The target is an EF-hand domain-containing protein from Paramecium.

Target sequence: MGCGAQKNSACLNEKLRAKALEIFRRIDINNSGSIDKDETQKFWKTNFAKVNTQALFNAVDFDKSGQISEDEWMAFWEIVKKSGYTDKEISEELDNLMEGKAWVQFRKVDEFVKRDQQRKNSQVQQIVKQNSKRKSLVQQQQSFHQE

Starting minibinder: QSLRRRRFLKRYRLYGLIENVAYYVVDEARESTQEAVLKEIAALAYDYLREEAGLNVDKDEFEREVIRVIKSNLSDEEKVKKLMELIERFFRRQ

Here is the predicted structure of the unmutated complex.
């Protein structure tokens, strides 16, 4: 059962959702609704920014486009919850991120994403389709500034 | 309160940080066999694990062992696995 239309104990609560969104907004300094690796590297104020940025994108950038939408970010945290991580674990990792600590891979998410992508109603595949449409429109806009 | 920093991490965080490093090292080293570049990659890996996970082993030894895996004839997937095993061993020693 998916979380998109339902509120239950298997979905992120409002507090956790707000924390995840706050982090995204801190990274999205241009308020564009998406983040790239350059913006994300500025989030970490240490020499480790490149390691952490790569780990974050490996986990969240489902279509491997180099950009993460707000929807993709929030969907990732719902997937973390659905994968079996507790509210306490999720809250702790969000707090770690707010404190500037390293990104941590969520091993159970890999298993969940693999199973989800085999389904007709794949949430990950729907996110990828939406991001592909949005990114194609951006590329078309960038190519129109000739002459 | 405590003069000592806690060295102990929750197990899942430790494994996640080790995985981050293994993928980073393999991805960054994919296109270069230059010793200076490989040393920079290994040094950053060491510093990351020290600061984020409390690694406390000889830096030169760590860097040499990481570079040995990078230079091997293994596939990228096998290199990631070997790096994770190597780093786990370093944590067990301390």

Nothing here is measured: every structure and outcome is a computed prediction.

## Tyr24 and Leu44

Problem: How does Y24F+L44A alter predicted recognition of the target, relative to the starting design, our first reference?

Solution: Recognition worsens. Binder Phe24 rests against target Lys50 and Val51 as tyrosine did, but Ala44 loses leucine's contact with target Phe48 and Val51. That lost hydrophobic packing is the likelier cost.

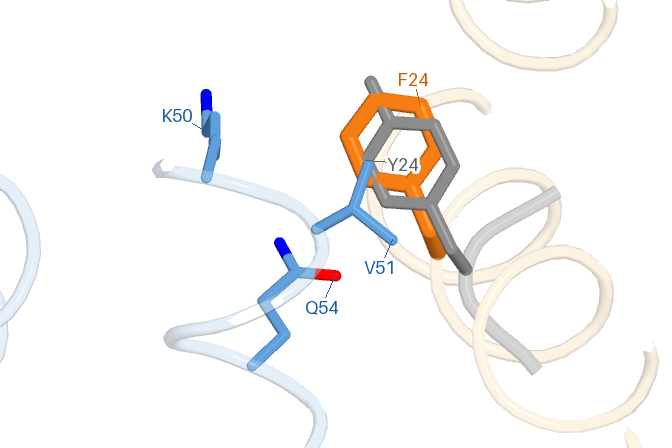
Y24F beside target Lys50, Val51 and Gln54, with the old side chain gray, the new orange and the target's residues blue. These views use one predicted model apiece and draw its polar contacts as dashes; the text follows the consensus of the predictions, so the two can differ.

## Tyr48 and Glu52

Problem: Does Y48A+E52L compromise predicted binding?

Solution: Yes, severely. Binder Tyr48 lies against target Phe48, Val51 and Ala102 and hydrogen-bonds to Asn52, whereas alanine only grazes Phe48. Leu52 reaches target Phe48 but gives up glutamate's hydrogen bond to the Ala102 backbone. Binder Leu44 and Asp47 also leave Phe48, suggesting that the whole patch loosens.

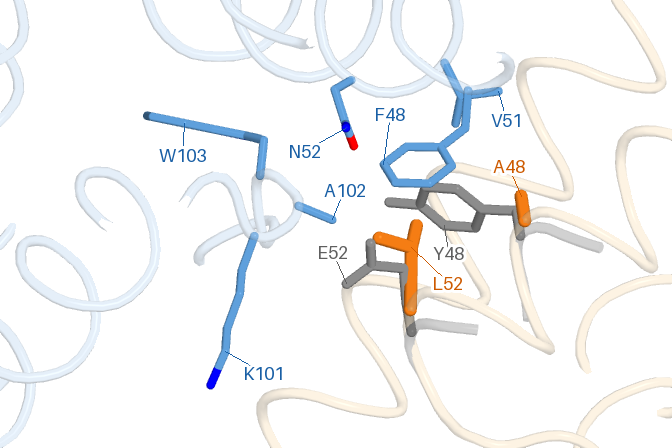
Y48A+E52L with target Phe48, Val51, Asn52 and Ala102.

## Lys10, Gly16 and Asn20

Problem: Which way is K10R+G16E+N20D expected to shift affinity?

Solution: Sharply downward, with no reliable docking to inspect. In the reference, binder Gly16 skims target Val104 and Gln105, while Asn20 hydrogen-bonds to Gln105 and the Trp103 backbone. Glutamate adds bulk and aspartate cannot donate hydrogen bonds, so either might disrupt this spot.

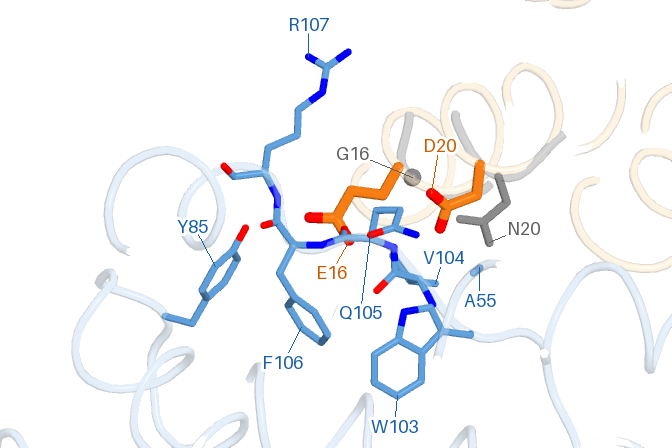
N20D and G16E, laid onto the reference pose, near target Trp103, Val104 and Gln105.

## Lys10 and Tyr12

Problem: How's predicted binding affected by K10R+Y12P?

Solution: Negatively. Arg10 keeps the charge but loses binder Lys10's salt bridge to target Glu92. Pro12 loses tyrosine's packing and hydrogen bond with target Glu93, and may also distort the second helix.

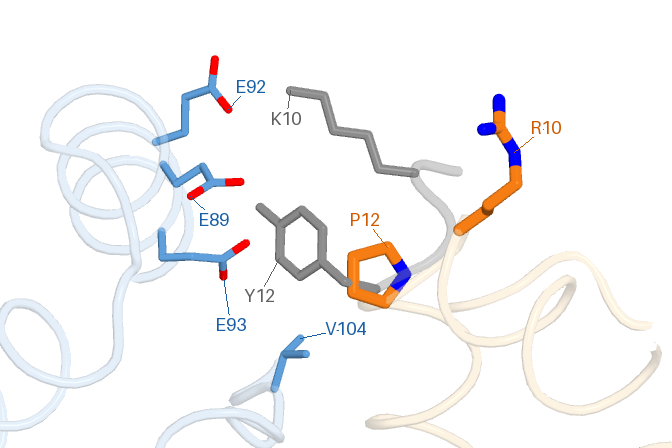
Y12P+K10R near target Glu92, Glu93 and Val104.

## Gly16 and Glu19

Problem: Does G16I+E19H strengthen binding in the model?

Solution: No, it gets much weaker, and the binder's placement becomes uncertain. His19 removes a negative charge near target Asp110, which seems harmless. The likelier trouble is branched Ile16 crowding target Val104 and Gln105.

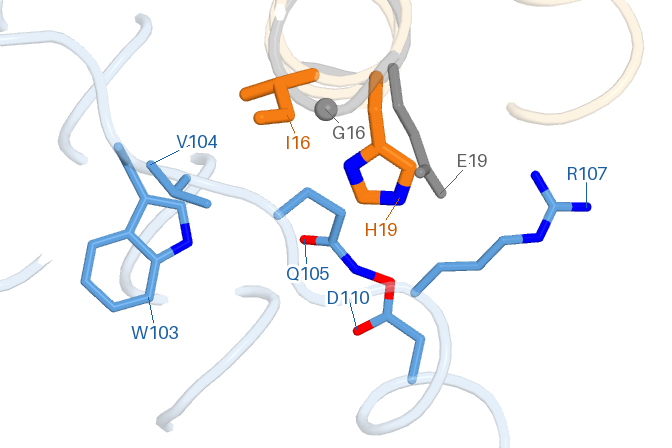
E19H+G16I with target Val104, Gln105 and Asp110.

## Tyr23 and Asp27

Problem: Tell me if Y23R+D27Q compromises predicted binding.

Solution: It doesn't; it strengthens it, and this variant becomes the reference. The contacts offer little explanation: binder Arg23, like tyrosine, only brushes target Gln54, and Gln27 keeps aspartate's packing and hydrogen bond there.

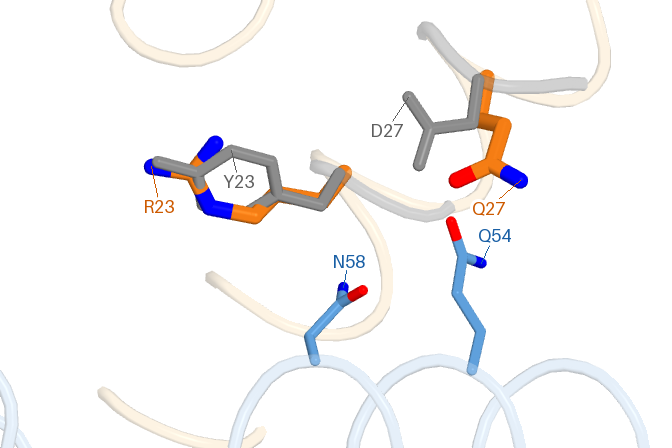
D27Q+Y23R beside target Gln54 and Asn58.

## Asn20 and Leu44

Problem: What does N20W+L44S do to modelled recognition?

Solution: It worsens greatly, leaving no trustworthy pose. Tryptophan is probably too large for binder Asn20's place between target Ala55 and Trp103, and small, polar serine is a poor substitute for Leu44 against target Phe48.

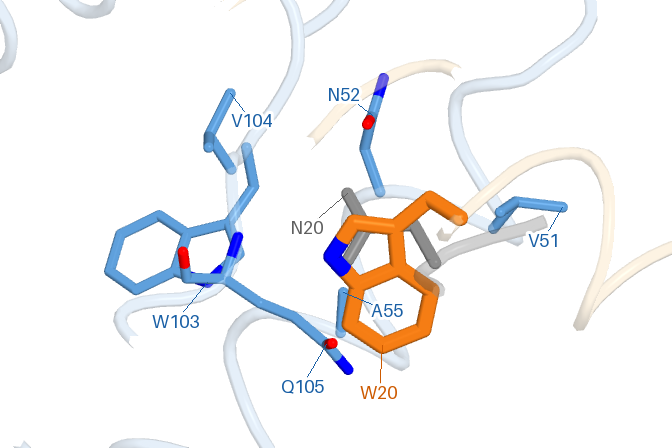
N20W among target Val51, Ala55 and Trp103.

## Gly16 and Tyr48

Problem: Is G16E+Y48F predicted to compromise binding?

Solution: Yes, heavily. Binder Glu16 gains packing and a salt bridge with target Arg107, but Lys10 and Tyr12 lose their hold on target Glu92 and Glu93, perhaps because the added bulk displaces the helix. The binder's new Phe48 keeps tyrosine's packing but lacks the hydroxyl that bonded to target Asn52. Either swap could be responsible.

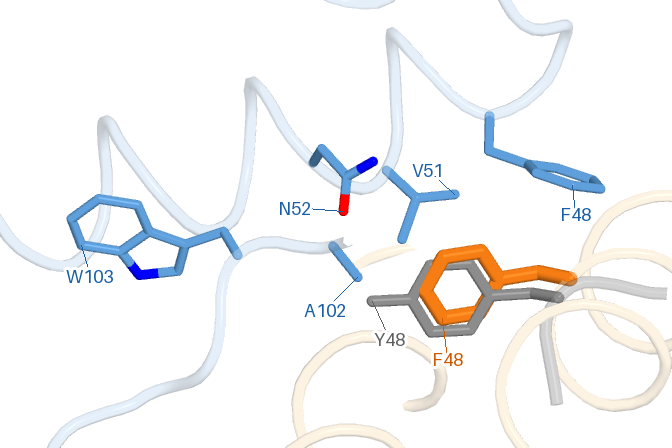
Y48F with target Phe48, Val51, Asn52 and Ala102.

## Lys10, Arg23 and Tyr48

Problem: Predict the direction in which K10N+R23Y+Y48Q shifts affinity.

Solution: Downward; affinity likely drops. Neutral Asn10 loses the salt bridge to target Glu92, while Tyr23 stays peripheral. Binder Gln48 preserves the hydrogen bond to target Asn52 but no longer reaches Ala102. Binder Tyr12 and Leu17 lose contacts too, so the cost may be spread out.

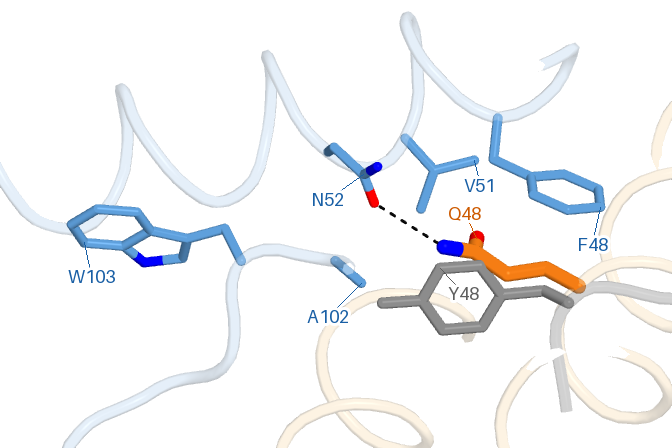
Y48Q with target Phe48, Val51, Asn52 and Ala102.

## Gln34 and Ala45

Problem: How does predicted binding respond to Q34E+A45G?

Solution: Positively, and both swaps join the reference. Neither binder position, 34 in a loop or 45 in the third helix, holds a lasting contact with the target before or after, so the contacts don't explain the gain.

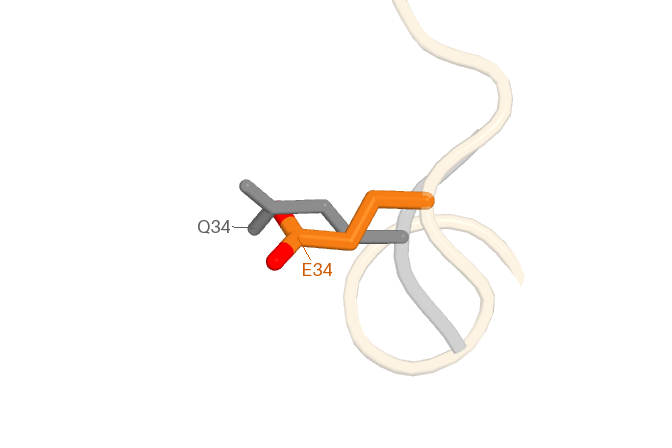
Q34E, with no target residue close enough to draw.

## Glu19, Tyr24 and Met84

Problem: Does E19V+Y24F+M84E strengthen predicted binding?

Solution: Yes, and all three swaps carry forward. Binder Val19 keeps contact with target Gln105 while removing the negative charge near Asp110, which now forms a salt bridge with binder Arg23. Phe24 adds a backbone hydrogen bond with target Gln54, binder Tyr15 settles against target Arg107, and Glu84 is off the interface. Relieved repulsion is a plausible reason, though no swap is isolated.

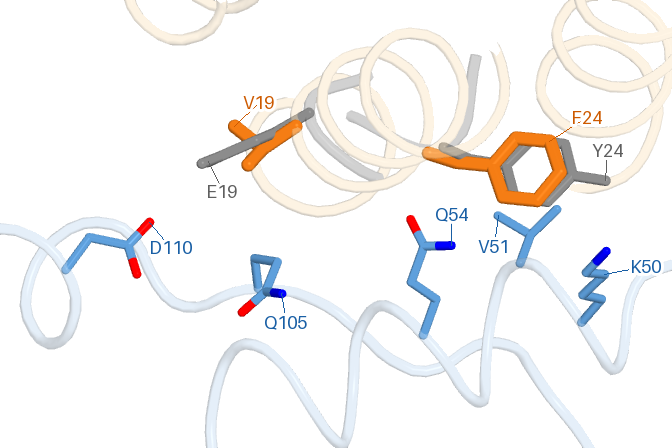
Y24F+E19V with target Lys50, Val51, Gln54, Gln105 and Asp110.

## Phe24 and Glu28

Problem: Tell me whether F24Y+E28A is expected to compromise binding.

Solution: No, binding is about the same, and the reference stays. Binder Tyr24 packs as phenylalanine does, and the backbone hydrogen bond with target Gln54 passes to Arg23. Ala28 gives up the salt bridge to target Lys50, suggesting that this pairing is dispensable.

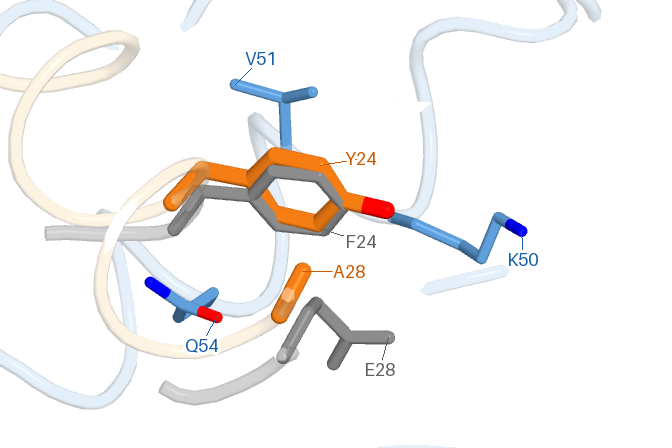
F24Y+E28A beside target Lys50, Val51 and Gln54.

## Glu28 and Glu52

Problem: How does E28D+E52D alter recognition in the model?

Solution: It worsens. Binder Asp28 still pairs with target Lys50 and Asp52 still touches Ala102, but binder Phe24 loses its packing against target Gln54. The shorter acids may shift the fit, though the contacts explain little.

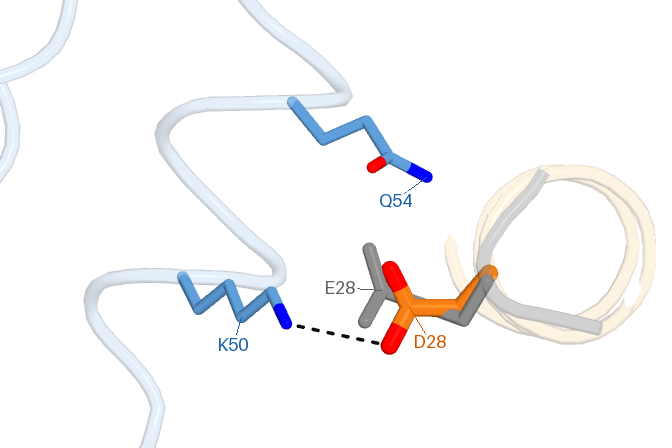
E28D near target Lys50 and Gln54.

## Tyr12 and Gln27

Problem: Does Y12K+Q27N compromise predicted binding?

Solution: Yes. In the current reference, binder Tyr12 nestles among target Tyr85, Glu89, Glu93, Val104 and Phe106. Lysine offers only a salt bridge to Glu89, probably a poor trade for the ring. The shorter Asn27 hydrogen-bonds to target Gln54, whereas glutamine now reaches Asn58.

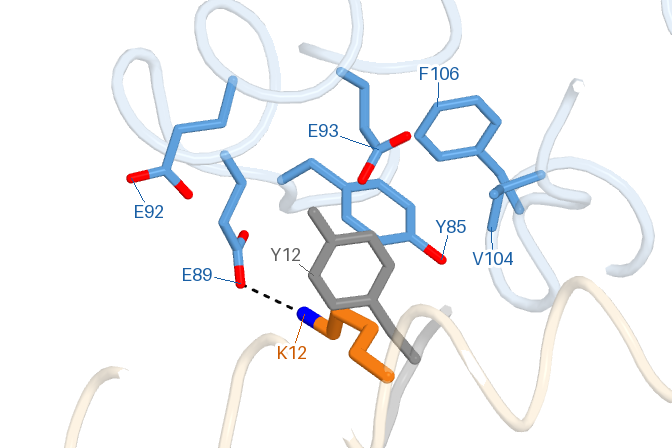
Y12K among target Tyr85, Glu89, Glu93, Val104 and Phe106.

## Gln27, Glu51 and Glu52

Problem: Which way should Q27R+E51Y+E52P move affinity?

Solution: Downward, the model predicts. Binder Arg27 loses the hydrogen bond to target Asn58 and brings positive charge near target Lys37. Tyr51 and Pro52 lose the glutamates' contacts with target Phe48 and Ala102, and proline may bend the third helix.

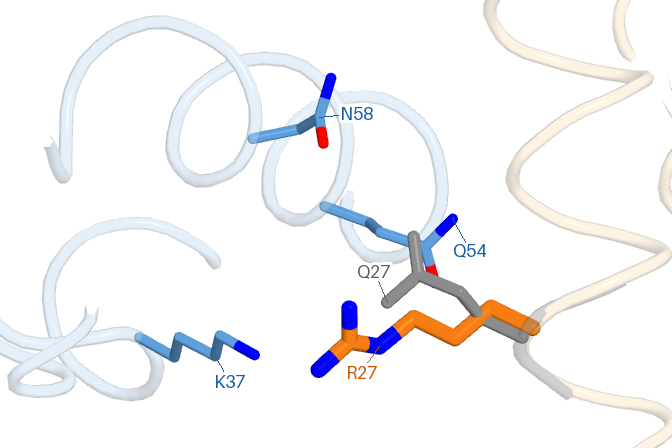
Q27R with target Lys37, Gln54 and Asn58.

## Tyr12, Gly16 and Asn20

Problem: How's modelled binding affected by Y12L+G16Y+N20D?

Solution: Very negatively, with no dependable docking. Leucine lacks binder Tyr12's ring and hydroxyl, Tyr16 puts bulk where glycine skims target Val104 and Gln105, and Asp20 cannot donate a hydrogen bond to the target's Trp103 backbone. Any of these could contribute.

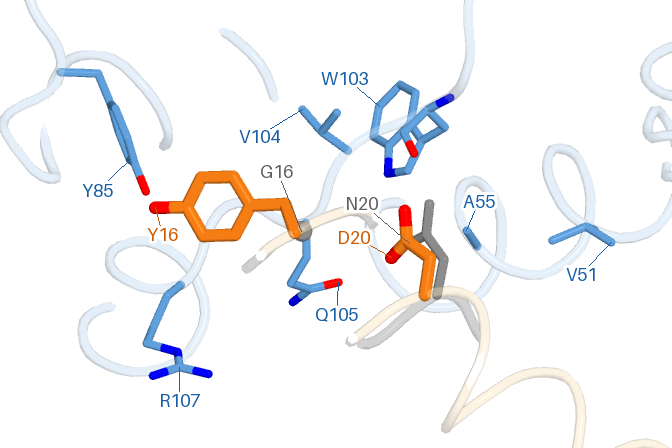
N20D and G16Y with target Ala55, Trp103, Val104 and Gln105.

## What the target wants

The best design carries E19V+Y23R+Y24F+D27Q+Q34E+A45G+M84E. It is predicted to bind far better than the start, with a confidently modelled interface.

Final sequence: QSLRRRRFLKRYRLYGLIVNVARFVVQEARESTEEAVLKEIAALGYDYLREEAGLNVDKDEFEREVIRVIKSNLSDEEKVKKLEELIERFFRRQ

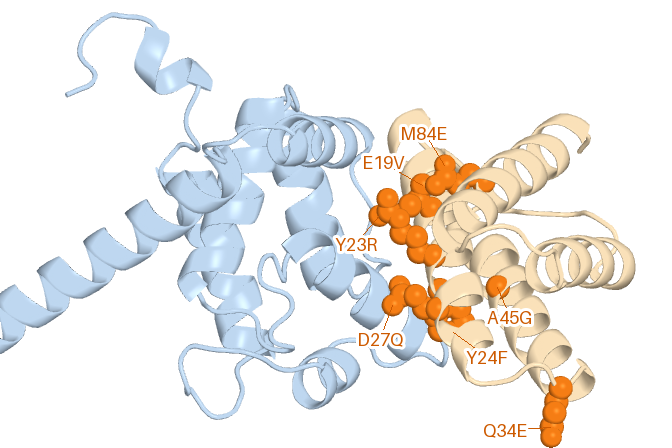
The final complex, with the target pale blue, the binder pale orange and side chains that differ from the start as orange spheres.

The predictions favor a binder that keeps Gly16 and Asn20 against the target's loop from Trp103 to Gln105. Every variant changing either fares far worse, although always alongside other swaps.

They also favor tyrosines on both sides of this center. Binder Tyr12 suits the mixed aromatic and acidic patch around target Tyr85 and Glu93, with Lys10 and Arg13 pairing with target Glu92 and Glu93. Binder Tyr48 hydrogen-bonds to target Asn52 and, with hydrophobic Leu44, covers target Phe48 and Val51.

Near target Asp110, the favored combination is a neutral binder residue at 19 and arginine at 23. Binder position 24 takes either phenylalanine or tyrosine, 27 suits glutamine, and the salt bridge from 28 appears optional.

The predictions argue against bulk at binder position 16, acidic or large residues at 20, small ones at 44 or 48, prolines in the contact helices, and like charges near target Lys37 or Asp110.